# A nanobody on the surface of CcdB

We start with the surface itself. The target is the toxin CcdB from Leclercia, a member of a family known for poisoning bacterial DNA gyrase. The patch our binder covers is largely greasy, built from aromatic, methionine and proline side chains, with serines and a few charged residues among them. The binder is a nanobody, a single antibody domain that reaches its target mainly through three loops, CDR1, CDR2 and CDR3.

Target, CcdB: MQFCVYRNKGKNKAYPYLLEVQSPLADDYLGAKLVIPLAKSDFFSSKIPERMFPLVVINGQQYRLITADIVAAPNELFGDKVADLRHQSDLIKGAIDFMFYGF

Starting nanobody: QVQLVESGGRLVQTGGSLRLSCAASGDTFGILLMGWFRQAPGKEREFVAAILWKIGKTYYADSVAGRFTISRDNAKNTVALQMNSLKPEDTAIYYCAALSLDEDGYLREYWGQGTQVTVSS

Predicted structure:
Amino acid sequence: MQFCVYRNKGKNKAYPYLLEVQSPLADDYLGAKLVIPLAKSDFFSSKIPERMFPLVVINGQQYRLITADIVAAPNELFGDKVADLRHQSDLIKGAIDFMFYGF
Amino acid sequence: QVQLVESGGRLVQTGGSLRLSCAASGDTFGILLMGWFRQAPGKEREFVAAILWKIGKTYYADSVAGRFTISRDNAKNTVALQMNSLKPEDTAIYYCAALSLDEDGYLREYWGQGTQVTVSS
Repeated sequence: MQFCVYRNKGKNKAYPYLLEVQSPLADDYLGAKLVIPLAKSDFFSSKIPERMFPLVVINGQQYRLITADIVAAPNELFGDKVADLRHQSDLIKGAIDFMFYGF
Repeated sequence: QVQLVESGGRLVQTGGSLRLSCAASGDTFGILLMGWFRQAPGKEREFVAAILWKIGKTYYADSVAGRFTISRDNAKNTVALQMNSLKPEDTAIYYCAALSLDEDGYLREYWGQGTQVTVSS
């Protein structure tokens, strides 16, 4: 489901979670979904990384959207749903917009 | 960890040009973004330019757009800032910065030591 977070069943330990960003209108068409991977992070001193790589909280721990690594993930890599970030959709869309269009 | 070393800062005249370079070393495979910030005396550090490492998309502050060009050299793990049409307002310490996904799975920011650019009237 768009803006929901799933456990990454792939082998990259740096990316424990996958955030689905693909529109539900495209889901039946593809067979894979666009995701933004999540990684652990500290706070940044610069606003540019904060805007492109925003913080979210998953099960009480802080993660960053690695927006620059947006990728199509095969459905088999999606594990259990661990969070629903639909309330933060503007934050997520803002990171995508900043990566593609800038300030 | 990533180490960043800037070079190329010096005194130049108004209207002149200067090229800064930043070499990244250490665990560089996780680099996602590199860029330049600057800090003039008594002012806050401000964004100048950045480049997304994997796809090469560039970003510029309005104050330098059209005058400065950021570029990446894949073979040398370097980022450069070509500065043209320099103005006294460009006088600052220029810092290279990187955002990198470290081997422990953490996304961290790294900073160079800074290189002084002085533009005389």

Residues are numbered straight along each chain, not by an antibody scheme. No one has measured binding for any of these designs; the structures and the outcomes are all computed.

In the starting model, the binder's CDR1 places Leu32 on target Ile66 and Leu33 on target Phe53. From CDR2, Leu52 and Tyr59 meet target Met52 and Met99, while Lys54 forms a salt bridge with target Asp69. CDR3 covers the stretch from target Lys40 to Ser45 and also reaches Ala14, Tyr15 and Pro49. This design is our first baseline. Each mutant is compared with the baseline of its moment and replaces it only if it comes out ahead.

## CDR3 at Ser45, CDR2 at Met99

The first mutation is E109Y, in CDR3. It is predicted to weaken binding by a large margin, and the baseline stays. In the baseline, the binder's Glu109 packs on target Phe44 and Ser45, and its side chain hydrogen-bonds both to Ser45's backbone and to Ser45 itself. With Tyr109 the model finds no reliable placement. A likely reason is that tyrosine is bulkier and lacks glutamate's negative charge.

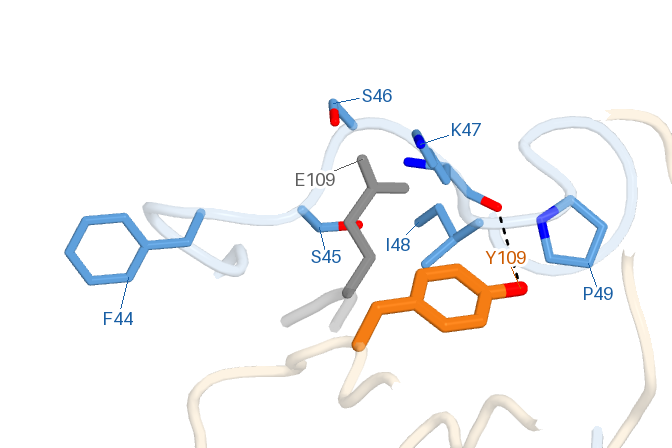
E109Y with the old side chain in gray, the new one in orange, and target residues including Phe44 and Ser45 in blue. Each close-up shows one of several predicted models, with close polar atoms joined by dashes; the text goes by what most predictions agree on, which may be fewer bonds.

Now CDR2, with Y59I. This mutant falls far behind in the prediction, so we keep the baseline. Binder Tyr59 lies against target Met52, Met99 and Gly102, and its side chain hydrogen-bonds to the backbone of Met99. Isoleucine is greasy enough for the methionines but has no polar group for that hydrogen bond, which may be why the modelled pose becomes uncertain.

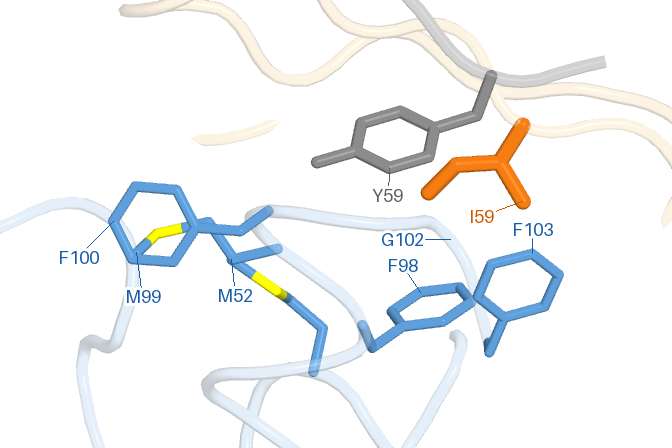
Y59I in CDR2, drawn with target residues including Met52, Met99 and Gly102.

## The CDR3 stretch along Lys40 to Phe44

The next mutant carries Y106M and L107I together. Computed binding goes down, plainly but not drastically, and neither mutation is kept. Met106 still packs on target Lys40 and Ser41 and adds Asp42, and the binder's Arg108 gains a salt bridge with Asp42. Ile107, however, loses the backbone hydrogen bonds to Lys40 and Ser41 that Leu107 makes, along with its packing on Phe53. Those losses may outweigh the gains, though the pair cannot tell us which mutation matters more.

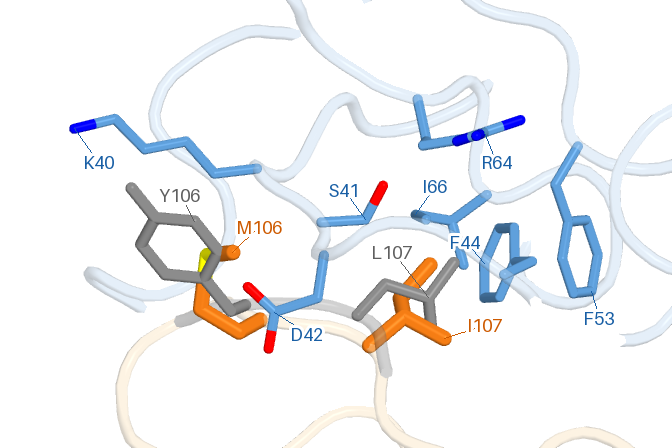
Y106M and L107I in CDR3, with target residues including Lys40, Ser41, Asp42 and Phe44.

D102T and E109D come next, also as a pair. The modelled interface deteriorates badly, and the baseline holds. Binder Asp102 has no steady contact with the target to begin with, whereas Glu109 has its packing and hydrogen bonds at Ser45. Aspartate keeps the negative charge but is shorter, so it may not reach as well. Because the pose is unreliable and the mutations arrive together, that remains a suspicion.

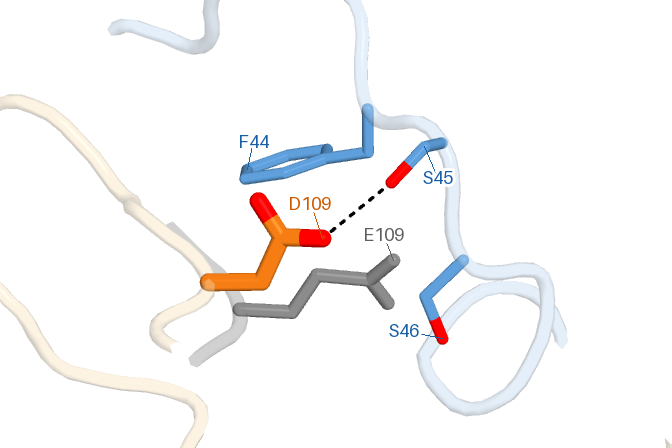
E109D in CDR3, with target Phe44, Ser45 and Ser46.

Another pair follows, L101R with L107I. It is predicted to destabilize the complex severely, so both mutations are dropped. Binder Leu101 packs on target Ala14 and Tyr15, and Leu107 sits on Phe44, Phe53, Arg64 and Ile66 in the baseline. Arginine puts a long, charged side chain where a greasy one had been, a plausible source of trouble. Still, L107I is present too, and no dependable pose survives to separate them.

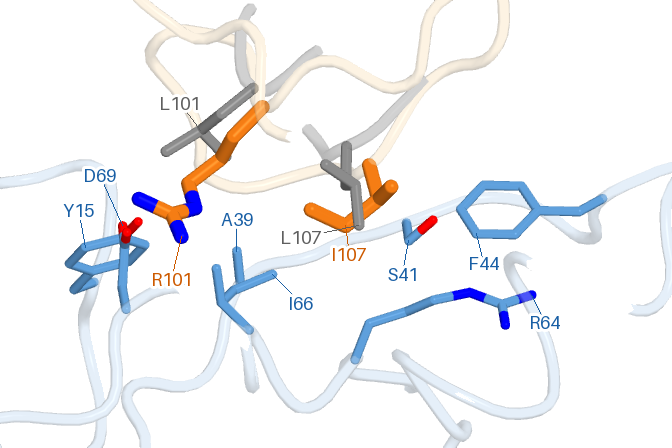
L101R and L107I laid onto the earlier design's pose, with target residues including Tyr15, Phe44 and Ile66.

What about G105E together with E109N? This mutant comes out far behind in the prediction, and the baseline is unchanged. Gly105 shares a backbone-to-backbone hydrogen bond with target Lys40, and Glu109 holds Ser45. The double mutant puts a large charged side chain in place of glycine and a neutral one in place of glutamate. Either could hurt, but the model gives no firm pose, and the two effects stay tangled.

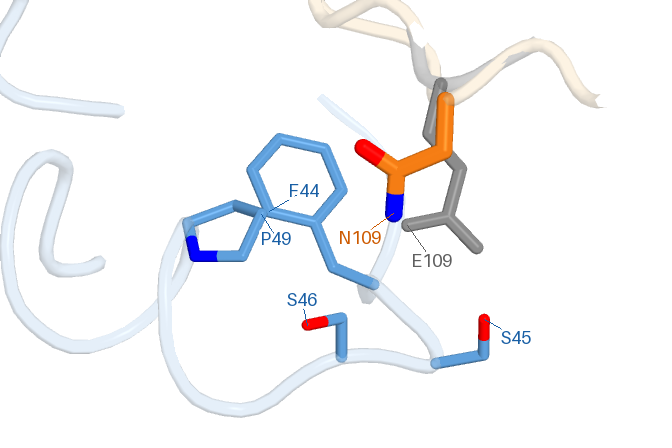
E109N laid onto the earlier design's pose, with target residues including Phe44 and Ser45.

## From Met52 to Phe44 and Pro49

Back in CDR2, the mutation is L52T. Computed binding drops sharply, and Leu52 remains. That leucine packs on target Met52 and Met99. Threonine is smaller and more polar, so it probably offers the two methionines less greasy surface; the modelled pose is no longer trustworthy.

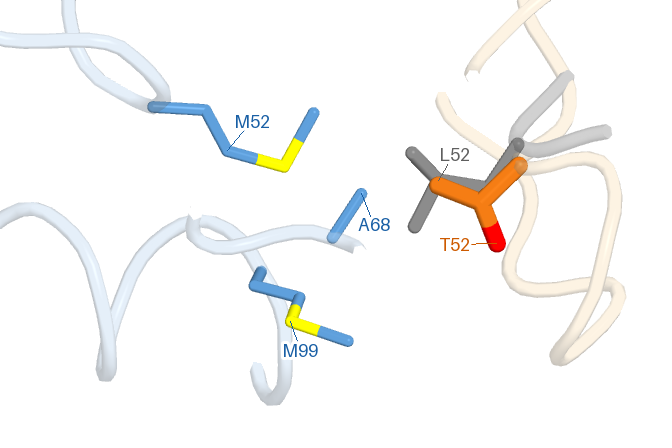
L52T in CDR2, with target Met52, Ala68 and Met99.

The following mutant joins Y59N in CDR2 to L99G in CDR3. It, too, is predicted to weaken binding greatly, leaving the baseline in place. Tyr59 gives up its aromatic ring for a small polar side chain, and Leu99, which packs on target Phe44, Pro49 and Phe53, is cut back to glycine. Both changes remove greasy surface, a likely handicap here, but their shares cannot be divided.

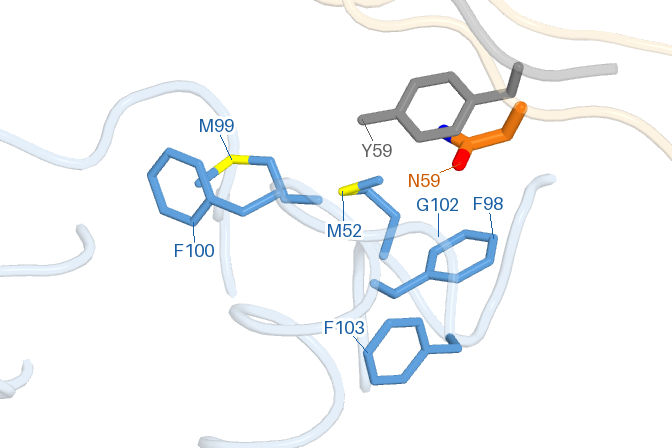
Y59N in CDR2, with target residues including Met52, Met99 and Gly102.

L99K tests that CDR3 position alone. The modelled interface deteriorates by a wide margin, and the baseline keeps its leucine. Leu99's neighbours on the target are Phe44, Pro49 and Phe53, all nonpolar. Lysine's positive charge is probably poorly matched to them, and the model cannot settle on a pose.

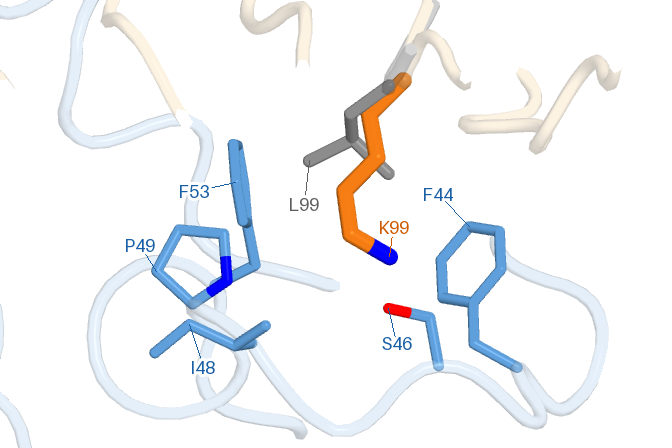
L99K in CDR3, with target residues including Phe44, Pro49 and Phe53.

Next, L99M is paired with Y106T. The mutant comes out behind in the prediction, clearly though not by the widest margin, and is not carried forward. Met99 keeps all three of Leu99's target contacts. Thr106 still touches Ser41 but lets go of Lys40, perhaps because it is smaller than tyrosine. Elsewhere Tyr59 loses its packing on Met99 and Leu107 its backbone hydrogen bond to Ser41, while Arg108 gains a salt bridge with Asp42.

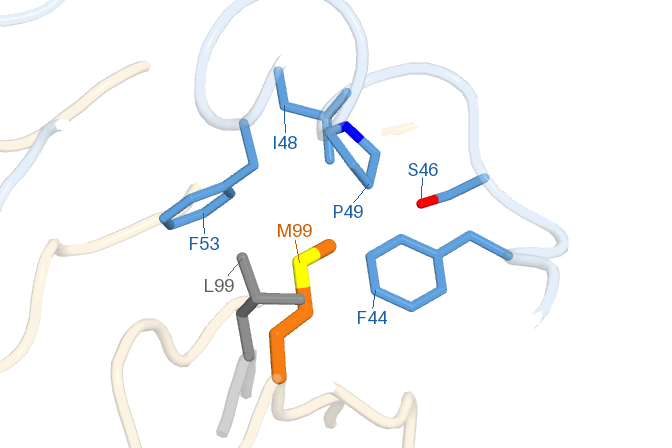
L99M in CDR3, with target residues including Phe44, Pro49 and Phe53.

The same two positions change again in L99W with Y106V. This mutant is predicted to strengthen binding by a large margin, and both mutations enter the baseline. Trp99 packs on target Phe44 and Pro49, though no longer on Phe53. Val106 keeps Lys40 and Ser41. Around them, binder Leu33 gains Met52, and Leu107 gains packing on Ser41 and a backbone-to-backbone hydrogen bond with Asp42; Leu101 loses Ala14, and Leu107 loses Arg64. A large aromatic ring plausibly suits the greasy patch at Phe44 and Pro49, but the pair does not show how much of the gain is tryptophan's.

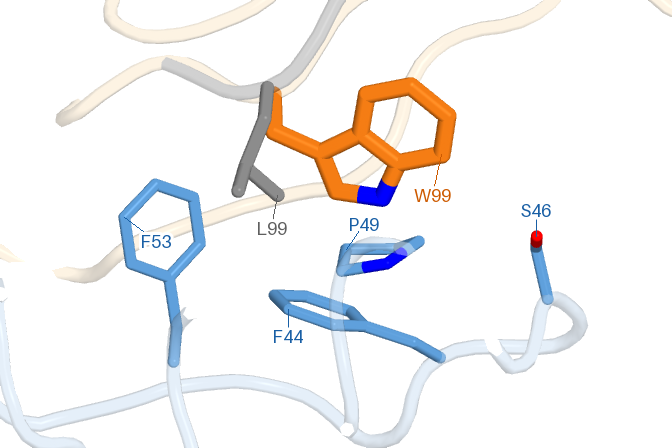
L99W in CDR3, with target Phe44, Ser46, Pro49 and Phe53.

On this new baseline, V106E changes position 106 alone. Computed binding stays about level, so Val106 is retained. Glu106 still packs on target Lys40 and Ser41. Meanwhile, Leu107 loses its packing on Ser41 and its hydrogen bond with Asp42, and Arg108 loses its salt bridge with Asp42. One might expect a penalty; the contacts do not explain why there is hardly any.

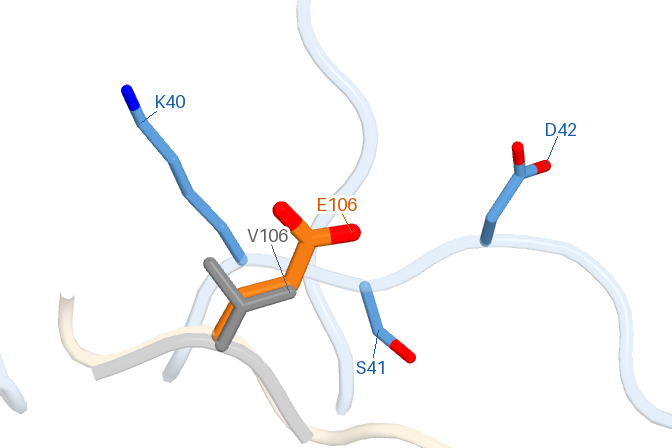
V106E in CDR3, with target Lys40, Ser41 and Asp42.

W99I and G105T are then tried together. The prediction puts this mutant far behind, and the baseline stands. Ile99 touches Phe44, Pro49 and even Phe53, while Thr105 packs on Ala14, which Gly105 only grazes. Leu101 and Leu107 pick up target contacts as well. Losing tryptophan's large aromatic surface may be costly, but G105T came along, and the contact list by itself does not account for the drop.

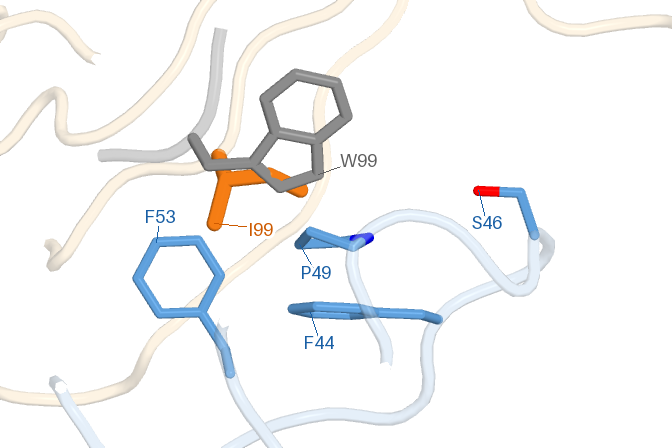
W99I in CDR3, with target residues including Phe44, Pro49 and Phe53.

L32F in CDR1 now accompanies W99G in CDR3. Together they are predicted to destabilize the complex strongly, and neither is adopted. Leu32 packs on target Ile66; Trp99 packs on Phe44 and Pro49. Glycine removes the whole indole side chain, a probable loss at a greasy site. Whether phenylalanine at 32 does any harm is hidden, since the pose is unreliable and the mutations are joined.

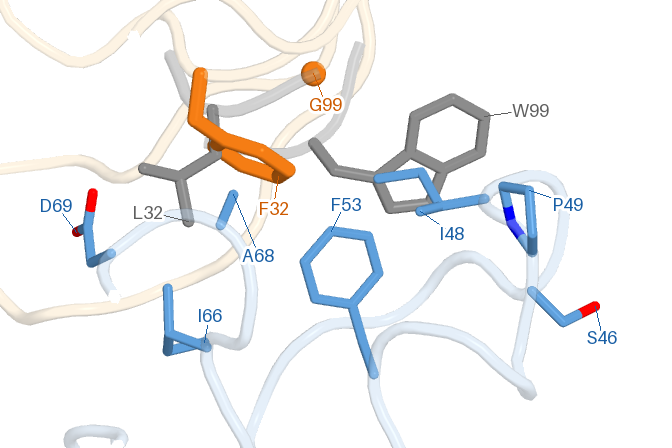
L32F and W99G, with target residues including Pro49, Phe53 and Ile66.

## CDR3 position 107, beside Ser41 and Phe44

The mutation here is L107V, on its own. The modelled interface improves, by a plain step, and Val107 joins the baseline. It keeps the backbone hydrogen bonds to target Lys40, Ser41 and Asp42 and the packing on Ser41 and Phe44. Contact with Phe53 goes, while binder Leu101 regains Ala14. Valine's smaller side chain may simply fit better here, but the contact changes are too modest to prove it.

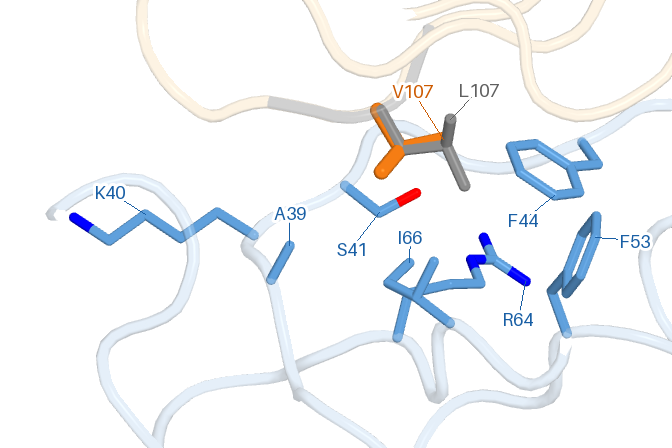
L107V in CDR3, with target residues including Lys40, Ser41, Phe44 and Phe53.

## CDR2 over Met52 and Met99

We return to position 52 with L52Y. Computed binding goes down, a clear step, and the baseline keeps Leu52. Yet Tyr52 touches more of the target: Met52 and Met99 as before, plus Phe53 and Ala68. Binder Phe37, Ile55 and Tyr59 gain contacts too. The contacts do not explain the loss; tyrosine's larger size may carry a cost they do not show.

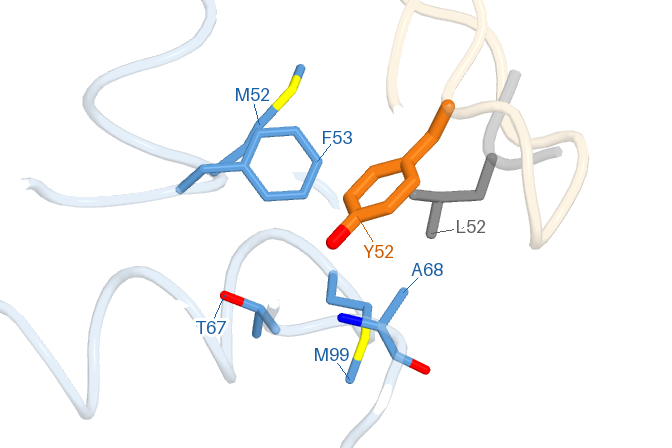
L52Y in CDR2, with target residues including Met52, Phe53, Ala68 and Met99.

L52F removes the hydroxyl from the comparison. The outcome is again plainly behind, and Leu52 stays. Phe52 makes the same four target contacts as Tyr52, and Ile55 and Tyr59 again gain packing. So the hydroxyl alone is unlikely to be the problem. Ring size remains a possible one, but extra contacts clearly do not guarantee a better prediction.

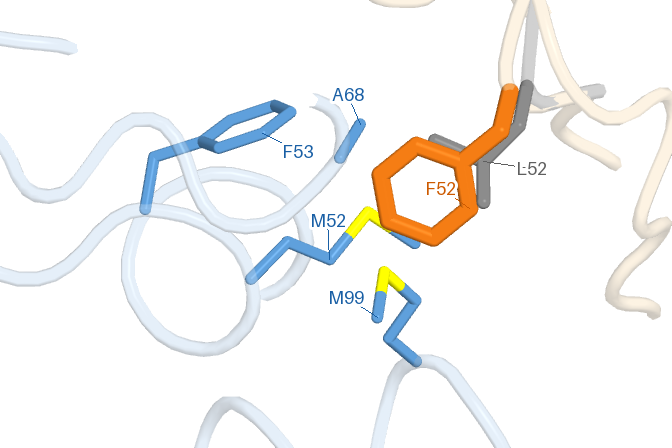
L52F in CDR2, with target Met52, Phe53, Ala68 and Met99.

## CDR1 and its CDR3 neighbour

L33Y and W99N arrive as a pair. The mutant is predicted to weaken binding heavily, and both mutations are left behind. Leu33 packs on target Pro49, Met52 and Phe53, with Trp99 on Phe44 and Pro49. Asparagine swaps a large aromatic side chain for a small polar one, a likely mismatch with that surface. With no dependable pose, tyrosine's part at 33 stays unknown.

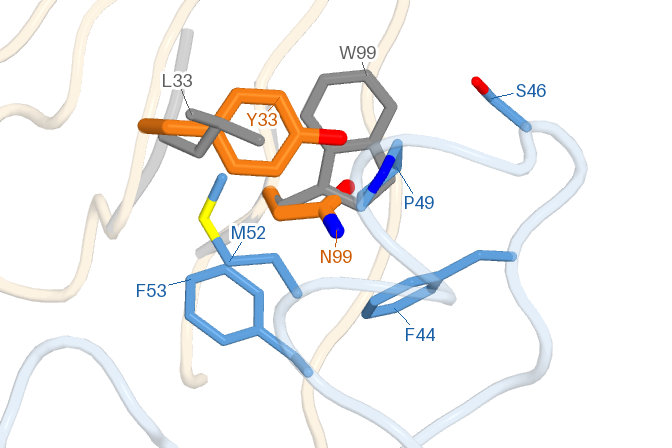
L33Y and W99N laid onto the earlier design's pose, with target residues including Phe44, Pro49, Met52 and Phe53.

The mutation L32H changes CDR1 alone. It comes out far behind in the prediction, so Leu32 stays. His32 retains the packing on target Phe53 and Ile66 and even gains hydrogen bonds to Tyr15 and Asp69. On contacts alone it looks attractive. Perhaps placing a more polar side chain against greasy neighbours costs more than those bonds return, but the contacts do not settle it.

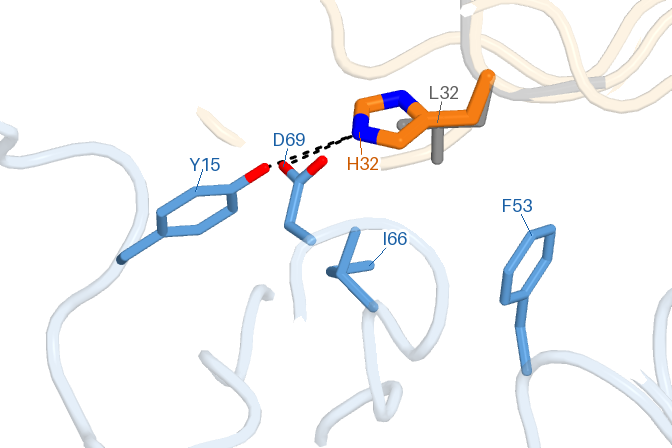
L32H in CDR1, with target Tyr15, Phe53, Ile66 and Asp69.

## The complex as it stands

The best design overall is the baseline carrying L99W, Y106V and L107V. It is predicted to bind far better than the starting nanobody, and its modelled pose is confident.

Best design: QVQLVESGGRLVQTGGSLRLSCAASGDTFGILLMGWFRQAPGKEREFVAAILWKIGKTYYADSVAGRFTISRDNAKNTVALQMNSLKPEDTAIYYCAAWSLDEDGVVREYWGQGTQVTVSS

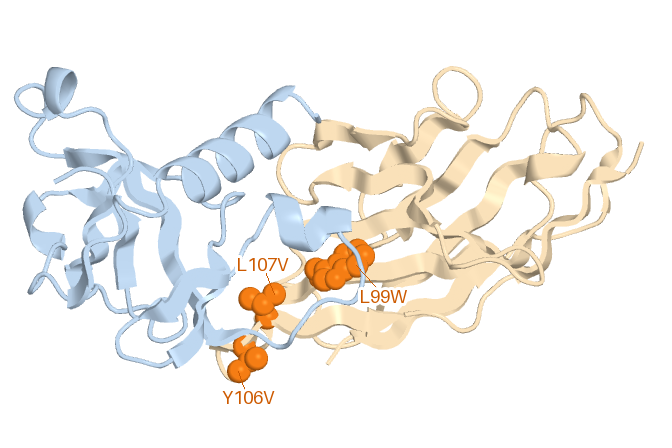
The whole final complex, with the target in pale blue, the binder in pale orange, and the side chains that differ from the start as orange spheres.

## What this target wants from a binder

The predictions favor greasy side chains over the target's greasy patch. At binder position 52, leucine does best over Met52 and Met99: threonine falls far behind, and the larger aromatics fall behind by less. At 32, leucine beside Phe53 and Ile66 is favored over histidine; phenylalanine was tried only alongside another mutation. Leu33 and Leu101 also rest on nonpolar neighbours, but their replacements were never tested alone.

Position 99 faces Phe44 and Pro49. Tryptophan appears in every leading design after it enters, though it came in with Y106V, so its own share is unproven. Lysine, tested alone, is strongly disfavored, and glycine, isoleucine and asparagine appear only in pairs that fare badly.

Some positions seem to need polar groups as well. Tyr59 combines an aromatic ring with a side-chain hydrogen bond to Met99's backbone, and isoleucine is a poor substitute. Glu109 serves Ser45, and tyrosine fails there by a wide margin; aspartate and asparagine also sit in poor designs, but never alone. Lys54 pairs with Asp69 and Arg108 with Asp42, sensible charge matches that no mutation tests directly.

Along Lys40 to Asp42, the binder's backbone does much of the work. Valine at 107 is favored over leucine, while isoleucine was seen only in losing pairs. Position 106 looks tolerant, with valine and glutamate about level. Gly105 is best left alone for now, since both replacements came in poor pairs.

What to avoid, then, is a charge facing Phe44 and Pro49, a small polar side chain over the methionines, and the habit of counting contacts. L52Y, L52F and L32H all gain contacts, and all lose ground in the prediction.